Changing a minibinder against an Aestuariimicrobium oxidoreductase

The target is an oxidoreductase from Aestuariimicrobium, or possibly one domain of it.

Target sequence: MHREPTILEAAGGPEAVLRLARAWHERVMADEVVSHAFSHGFRADHTERLAAYLTEAWGGPTEFSDHLGSHSEVVSLHSGEGEHVEMDRRGEACFAEALVDAGIPAEVQPVLRDYWHWATVLMAGHPTGHDPSSNEPLPHWGWDGLQPTSAR

Starting binder sequence: SYEEELREEMRKYAEEIKRENPELYERMKELAKEVIRNGYSLASISELYNAIKEFYRDPRIAIDLLQYLIQLFQ

Here is the predicted structure of the unmutated complex.
């Protein structure tokens, strides 16, 4: 079989994504500005939840949506906080550095940075009061960006 | 500042679409208003994103322009 790898496969699969989530957590907690988003603490399992979310978003198993939460809940948690431009920009820098820390192959890093930027824009733009029960599917990302919503 | 530079760059991209494909520009404008009306639903965001990509295929440009257009027309 000679199909192109998914961005998940190119990143190194779920194990690589877990390393990435750990590296991101370390970078975020070390940043004076971004760490304020977590001044009330992280969930004990936040790294594992983030890894599951990214794995699903990038073409992997649907563990997050099946067992951990929903996209609408994630959006609701970030909605209505207002503009956090410096925090978002620093968070994107943390993510870019975490890609390097985790050893993510260079050829896939740009498309993953594009994803993180898109996710940041999506979260920052949602109005106050987003309904976490809206049951929207978790968005999927590929080499060409956002995948069609009707894709499996 | 970075924000001001980005906004000016996105303005230039939007103006190029308006000049080169005014019908697409008008459709993007209406889709941006639909995003706002539909509470940033994934479906409405996807439609705007795909419309922008008809002109700028680079995901990074399309994402930044999407945000710019939503802010411009809210």
């Amino acid at each position: 079989m000679h199909r192109e790898p998914t961005i998940l496969e190119a990143a190194g699969g779920p194990e690589a994504v877990l390393r990435l989530a750990r590296a991101w957590h370390e970078r975020v907690m070390a940043d004076e500005v971004v760490s304020h988003a977590f001044s009330h603490g992280f969930r004990a399992d936040h790294t594992e939840r983030l890894a599951a979310y990214l794995t699903e978003a990038w073409g992997g198993p649907t563990e997050f949506s099946d067992h951990l939460g929903s996209h609408s809940e994630v959006v609701s948690l970030h909605s209505g906080e207002g503009e956090h431009v410096e925090m978002d920009r620093r968070g994107e820098a943390c993510f870019a550095e975490a890609l390097v820390d985790a050893g993510i192959p260079a050829e896939v890093q740009p498309v993953l940075r594009d994803y993180w930027h898109w996710a940041t824009v999506l979260m920052a733009g949602h109005p106050t009061g987003h309904d976490p029960s809206s049951n929207e599917p978790l968005p999927h990302w590929g080499w060409d960006g956002l995948q069609p919503t009707s894709a499996r | 500042s970075y924000e001001e530079e980005l906004r000016e760059e996105m303005r230039k991209y939007a103006e190029e679409i308006k000049r080169e494909n005014p019908e697409l520009y008008e459709r993007m404008k209406e889709l941006a208003k639909e995003v706002i009306r539909n509470g940033y639903s994934l479906a409405s965001i996807s439609e705007l994103y795909n419309a922008i990509k008809e002109f700028y295929r680079d995901p990074r440009i399309a994402i930044d322009l999407l945000q710019y257009l939503i802010q411009l027309f809210q």

Every structure and binding outcome here is a computed prediction, with no measurement behind it.

1. True or false: the Y40S and Q67V candidate binds less tightly than the baseline, the best design so far. Prediction: false; binding is roughly equal. The binder's loop residue Tyr40 hydrogen-bonds to the backbone of target Gly125 and rests against Gly125, His126 and Pro127. Serine gives up most of this, while valine, like Gln67 before it, meets target Val121. The tyrosine contacts appear dispensable, and the starting design remains the baseline.

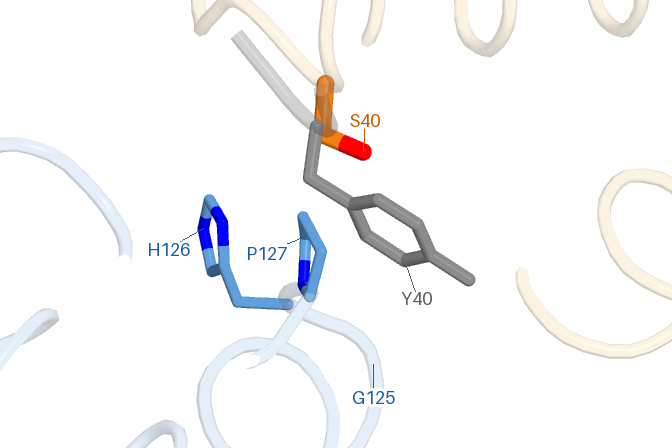
Y40S beside target Gly125, His126 and Pro127, with the old side chain gray, the new one orange and target residues blue. Only one of the repeated predictions is pictured each time, with dashes for its possible hydrogen bonds; some don't hold up in repeat predictions, and the text doesn't count them.

2. Assuming the S41Y and K53E candidate were built, would it beat the baseline? Prediction: probably not; they would be even. Tyrosine at loop position 41 leans on target Glu136, which serine only grazes. In helix 3, glutamate loses Lys53's hydrogen bond to the backbone of target Asp144, while elsewhere binder Gln71 gains one to target Glu83. Gains and losses may cancel, and neither change is kept.

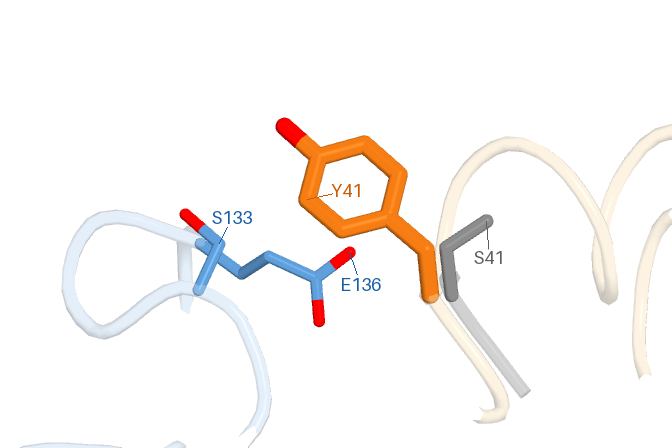
S41Y with target Ser133 and Glu136.

3. Consider G39R with Q67R: is the pair worth making? Prediction: probably, yes; a gain in binding is expected. Arg39, like the glycine it replaces, only skims the target loop around His126. In helix 4, Arg67 lies against target Val121 just as glutamine does. Added positive charge might suit this acidic target, but the contacts do not explain the gain. Both changes enter the baseline.

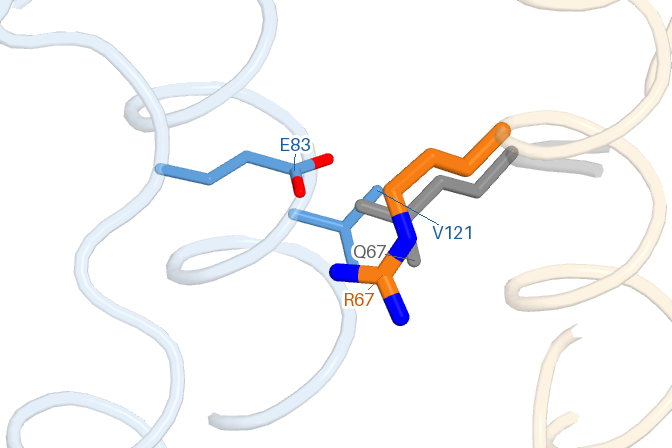
Q67R with target Glu83 and Val121.

4. Is it true that E3G with Y40F would leave binding unaffected? Prediction: yes, essentially unaffected. Glycine removes the contact between Glu3, in the binder's first helix, and target Val85. Phe40 keeps a ring against target Gly125, His126 and Pro127, but has no hydroxyl for the hydrogen bond. Neither lost interaction seems essential, and the baseline stands.

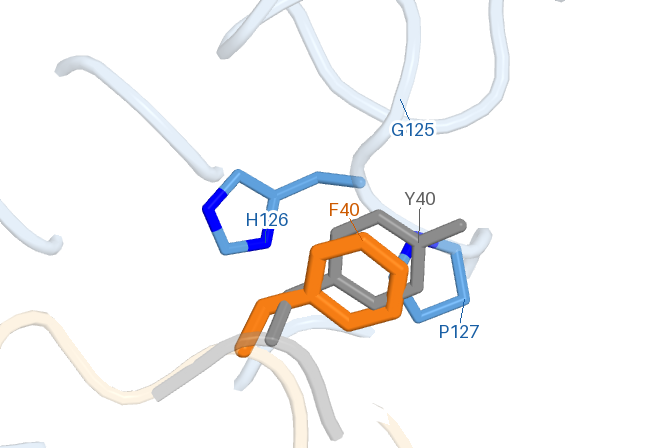
Y40F with target Gly125, His126 and Pro127.

5. True or false: L42Q with S46T weakens binding relative to the baseline. Prediction: false; the two bind about equally. Both changes sit in helix 3. Gln42 keeps leucine's backbone hydrogen bond to target Glu136 and its contact with Pro139, but leaves Leu146. Thr46 settles against that target leucine, which serine only brushes, and binder Ile45 gains contact with target Leu122. The packing seems merely redistributed, and the pair is set aside.

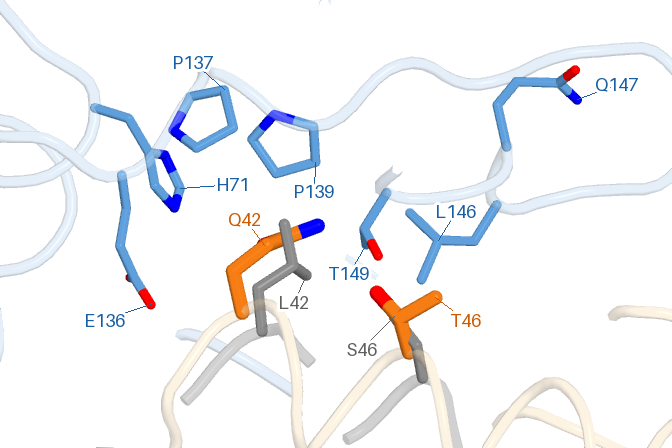
L42Q and S46T with target Glu136, Pro139, Leu146 and Thr149.

6. If the S46V and R60H candidate were built, would it outdo the baseline? Prediction: probably not; expect a tie. Valine makes fuller nonpolar contact with target Leu146 than Ser46 does. In helix 4, Arg60's salt bridge to target Asp114 gives way to a histidine that hydrogen-bonds to Asp114 and rests on target His117. These contacts may compensate for the lost charge pair. The baseline is unchanged.

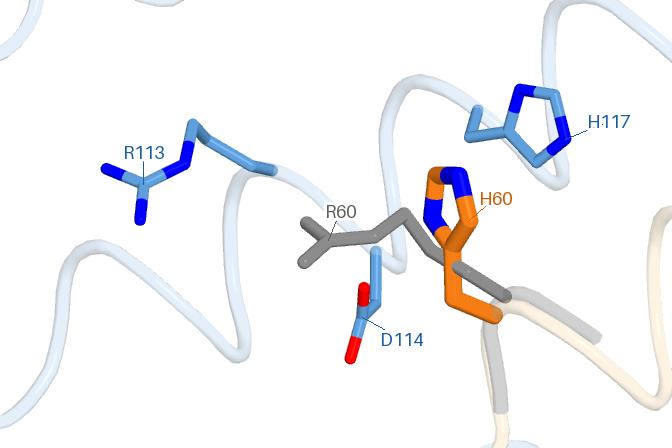
R60H with target Arg113, Asp114 and His117.

7. Suppose the binder takes E3Q and R67I: is that worthwhile? Prediction: probably not; binding is expected to fall. Gln3 loses glutamate's contact with target Val85. Ile67 still meets target Val121, but binder Asp64 no longer rests against target His117. Since candidate 4 tolerates losing the Val85 contact, removing Arg67 is the likelier cause, though that is an inference. Neither change is kept.

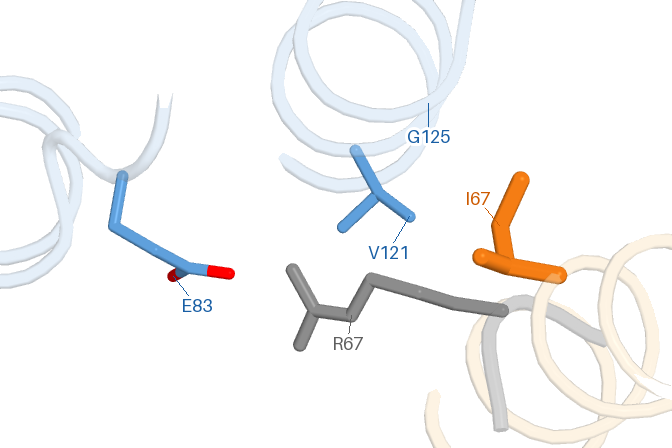
R67I with target Glu83, Val121 and Gly125.

8. Is it true that S41N with L42Y would make no difference to binding? Prediction: yes, essentially none. Asn41, like serine, hardly reaches target Glu136. Tyr42 retains leucine's contacts with target Glu136, Pro139 and Leu146, adding packing against Thr149 and a hydrogen bond to the Gln147 backbone. Extra contacts, then, need not improve predicted binding. The baseline stays.

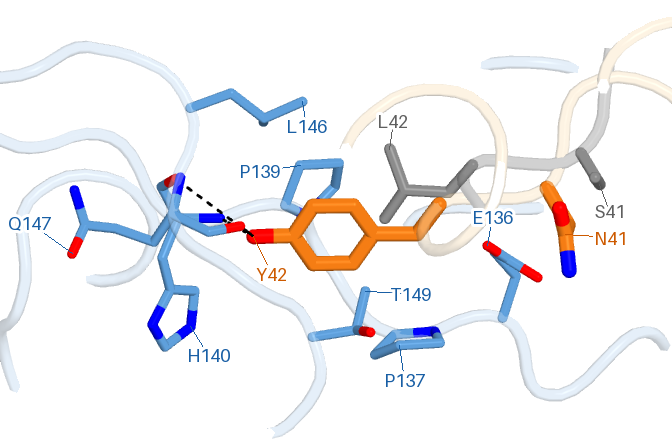
L42Y and S41N with target Glu136, Pro139, Leu146, Gln147 and Thr149.

9. True or false: the S41A and Y49A candidate binds less tightly than the baseline. Prediction: true, and by a wide margin. It cannot be placed reliably on the target, so its contacts are unknown. In the baseline, Ser41 only grazes target Glu136, whereas Tyr49 in helix 3 lies against target Leu146. Position 41 accepts tyrosine and asparagine in earlier candidates, so suspicion falls on losing the broad aromatic surface of Tyr49. Both changes are dropped.

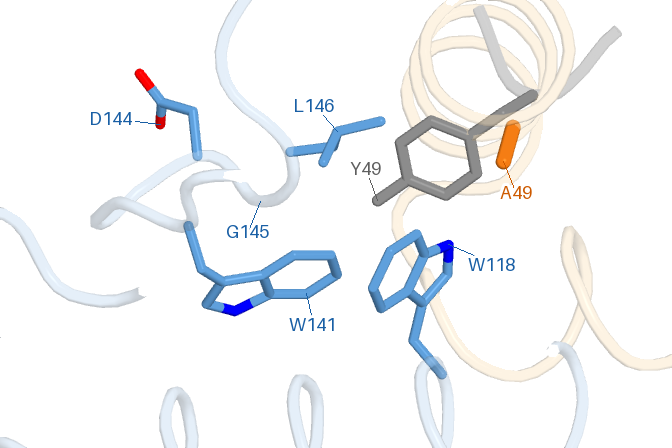
Y49A with target Trp118, Trp141, Gly145 and Leu146.

10. Assuming the Y40G and K53R candidate were made, would it bind better than the baseline? Prediction: probably not; they would be level. Glycine surrenders Tyr40's packing and its hydrogen bond to target Gly125. Arg53 keeps lysine's bond to the backbone of target Asp144 and adds a salt bridge to that residue, while binder Ile70 gains contact with target Pro127. These additions may offset the missing ring. Neither change is carried forward.

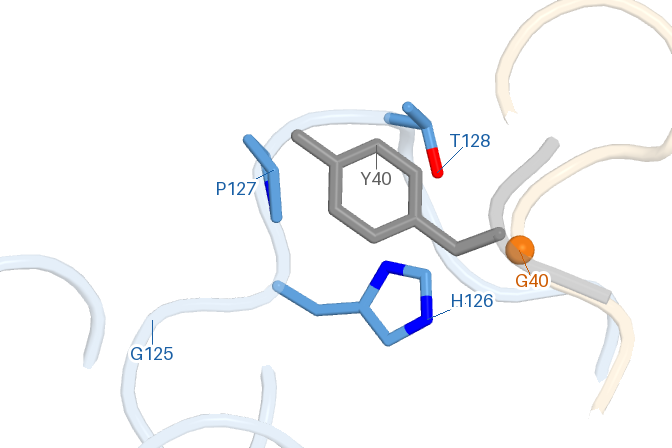
Y40G with target Gly125, His126, Pro127 and Thr128.

11. Think about E3I with I63R: worth it? Prediction: probably not; binding is expected to fall steeply. No dependable bound structure emerges. In the baseline, Glu3 touches target Val85, and Ile63 in helix 4 nestles among target His117, Trp118, Val121 and Trp141. A long, charged arginine plausibly fits that largely nonpolar pocket poorly, although its effect is not isolated. The baseline holds.

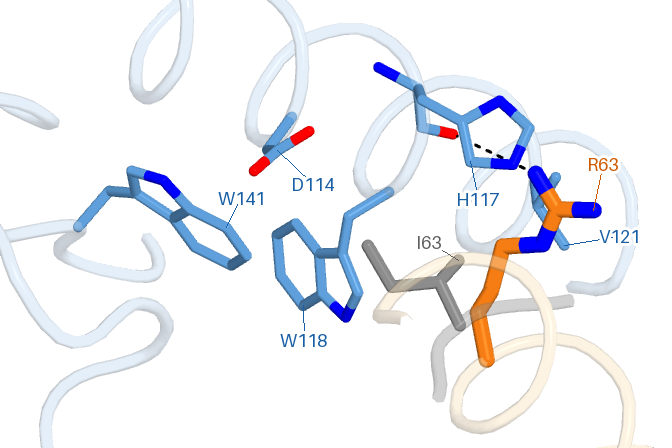
I63R with target His117, Trp118, Val121 and Trp141.

12. Is it true that R39F with R60K would leave binding as it is? Prediction: no, binding would drop. The candidate's position on the target is uncertain. In the baseline, Arg39 only skims the target's His126 loop, while Arg60 pairs with target Asp114. Lysine keeps the charge but lacks arginine's reach and broad hydrogen-bonding group, which may matter; so may the bulky ring at 39. Neither change is adopted.

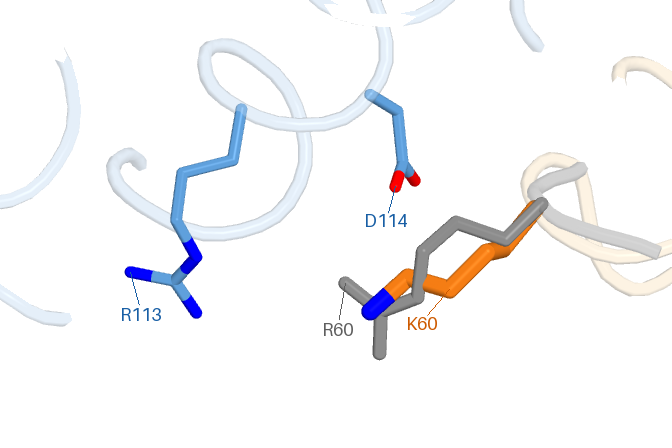
R60K with target Arg113 and Asp114.

13. True or false: with S46L and I63N, the binder holds the target less tightly than the baseline does. Prediction: true, far less tightly. There is no trustworthy arrangement from which to read new contacts. Asparagine puts a polar amide where Ile63 meets target Trp118 and Trp141, and leucine adds bulk where Ser46 brushes target Leu146 and Thr149. Alongside candidate 11, this points toward position 63, though crowding at 46 remains possible. The pair is discarded.

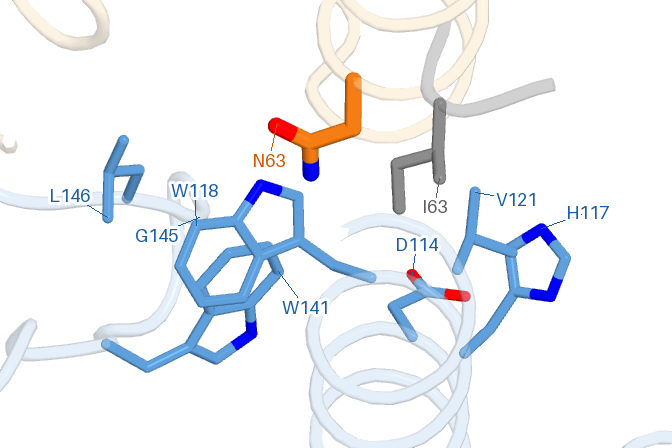
I63N with target His117, Trp118, Val121 and Trp141.

14. Were the E3H and I63L candidate built, would it beat the baseline? Prediction: probably not; it would fall far short. Its placement is too uncertain to say what becomes of Glu3's contact with target Val85 or Ile63's fit in the pocket. Leucine matches isoleucine in size and is similarly nonpolar, but branches one carbon farther from the backbone. If position 63 is responsible, shape matters there and hydrophobicity alone is insufficient. The baseline remains.

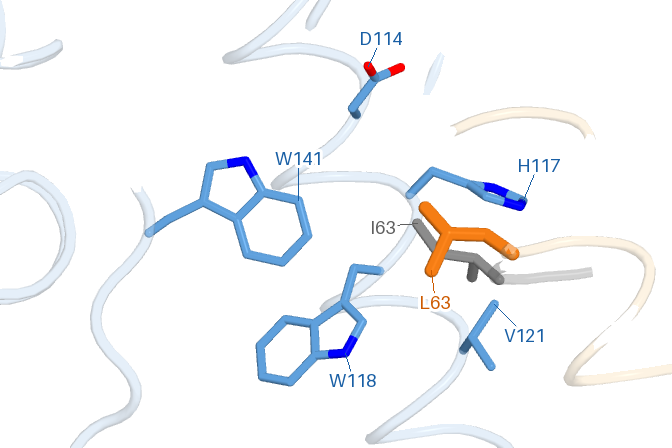
I63L with target His117, Trp118, Val121 and Trp141.

15. Consider N50Q with D58S: are they worth making? Prediction: probably, yes; a large gain in binding is expected. Asn50 in helix 3 has no lasting contact with the target, but glutamine, one methylene longer, hydrogen-bonds to the backbone of target Leu146. Loop position 58 makes no stable contact as either residue. The new bond is an appealing explanation, although removing a negative charge or altering the binder's loop could also help. Both changes join the baseline.

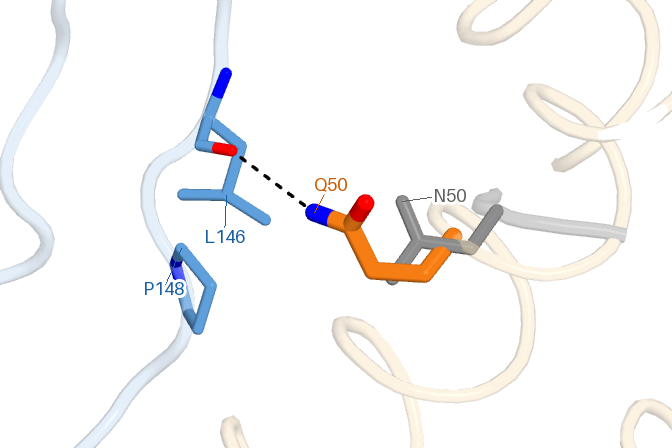
N50Q with target Leu146 and Pro148.

16. Is it true that Y40M with R60H would have no effect on binding? Prediction: no, binding would drop. Met40 stays against target Gly125 and His126 but loses tyrosine's hydrogen bond and its Pro127 contact. In this baseline, Arg60 forms a salt bridge with target Glu92 and rests on His117; His60 scarcely reaches Asp114 or His117. Unlike in candidate 6, histidine makes no replacement hydrogen bond, which may explain the different outcome. Neither change is kept.

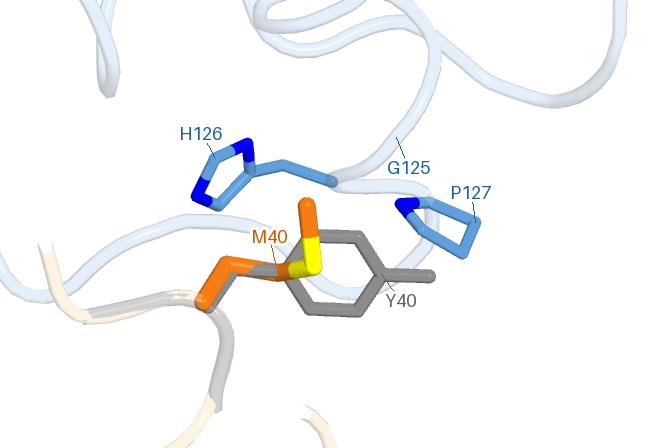
Y40M with target Gly125, His126 and Pro127.

17. True or false: the R39Q and S46H candidate binds more weakly than the baseline. Prediction: true, it binds more weakly. Gln39 reduces arginine's light touch on the target loop to His126 alone. His46 presses against target Leu146 and Pro148, which serine only brushes, but binder Gln50 loses its hydrogen bond to Leu146. The larger ring may be displacing a more useful neighbor. The baseline stands.

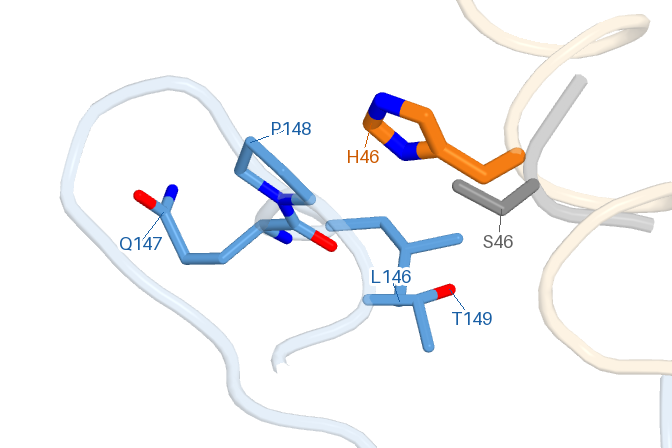
S46H with target Leu146, Gln147, Pro148 and Thr149.

18. Assuming the R39I and I63T candidate were built, would it beat the baseline? Prediction: most likely, yes, and by a lot. Ile39, like arginine, only skims the target's His126 loop. Thr63 keeps isoleucine's contacts with target His117, Trp118 and Val121 but leaves Trp141, while binder Tyr49 gains contact with target Trp118, Trp141 and Gly145. Threonine is smaller than isoleucine yet also branches at the beta carbon, so it may preserve the fit while making room for Tyr49. Neither change is tested alone, and both are carried forward.

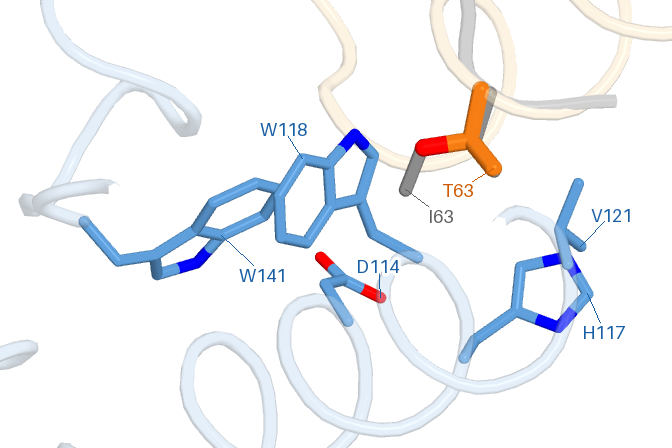
I63T with target His117, Trp118, Val121 and Trp141.

Candidate 18 is the best design overall. It differs from the start by G39I, N50Q, D58S, I63T and Q67R, and is predicted to bind far better, with a confidently modelled interface.

Final binder sequence: SYEEELREEMRKYAEEIKRENPELYERMKELAKEVIRNIYSLASISELYQAIKEFYRSPRIATDLLRYLIQLFQ

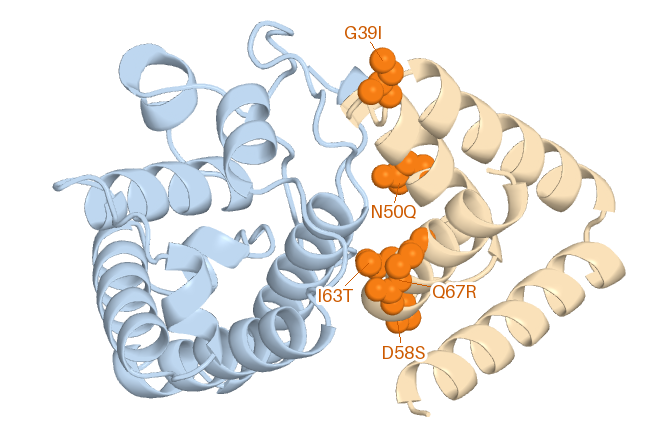
The whole final complex, with the target pale blue, the binder pale orange and side chains that differ from the start as orange spheres.

What, then, does this target want from a binder? The predictions favor helices 3 and 4 covering the nonpolar surface formed by target Trp118, Val121, Trp141 and Leu146. That suggests an aromatic residue at binder position 49 and a compact, beta-branched one at 63, with threonine in the best design. Candidates carrying alanine at 49, or arginine, asparagine or even leucine at 63, fare far worse, though each also carries a second change.

Around this core, the predictions favor polar side chains with enough reach: binder Gln50 bonding to the backbone of target Leu146, alongside Ser58 in the binder's loop, and binder Arg60 pairing with target Glu92 and Asp114. Arg67, against target Val121, also seems worth keeping. Binder Leu42, Lys53 and Asp64 add hydrogen bonds to target Glu136, Asp144 and His117, respectively, although positions 42 and 53 tolerate substitution, as do 41 and, in most candidates, 40. Position 46 appears to suit small residues such as serine, threonine or valine. The predictions argue against adding more bulk there, shortening Arg60, or judging a change simply by the contacts it adds.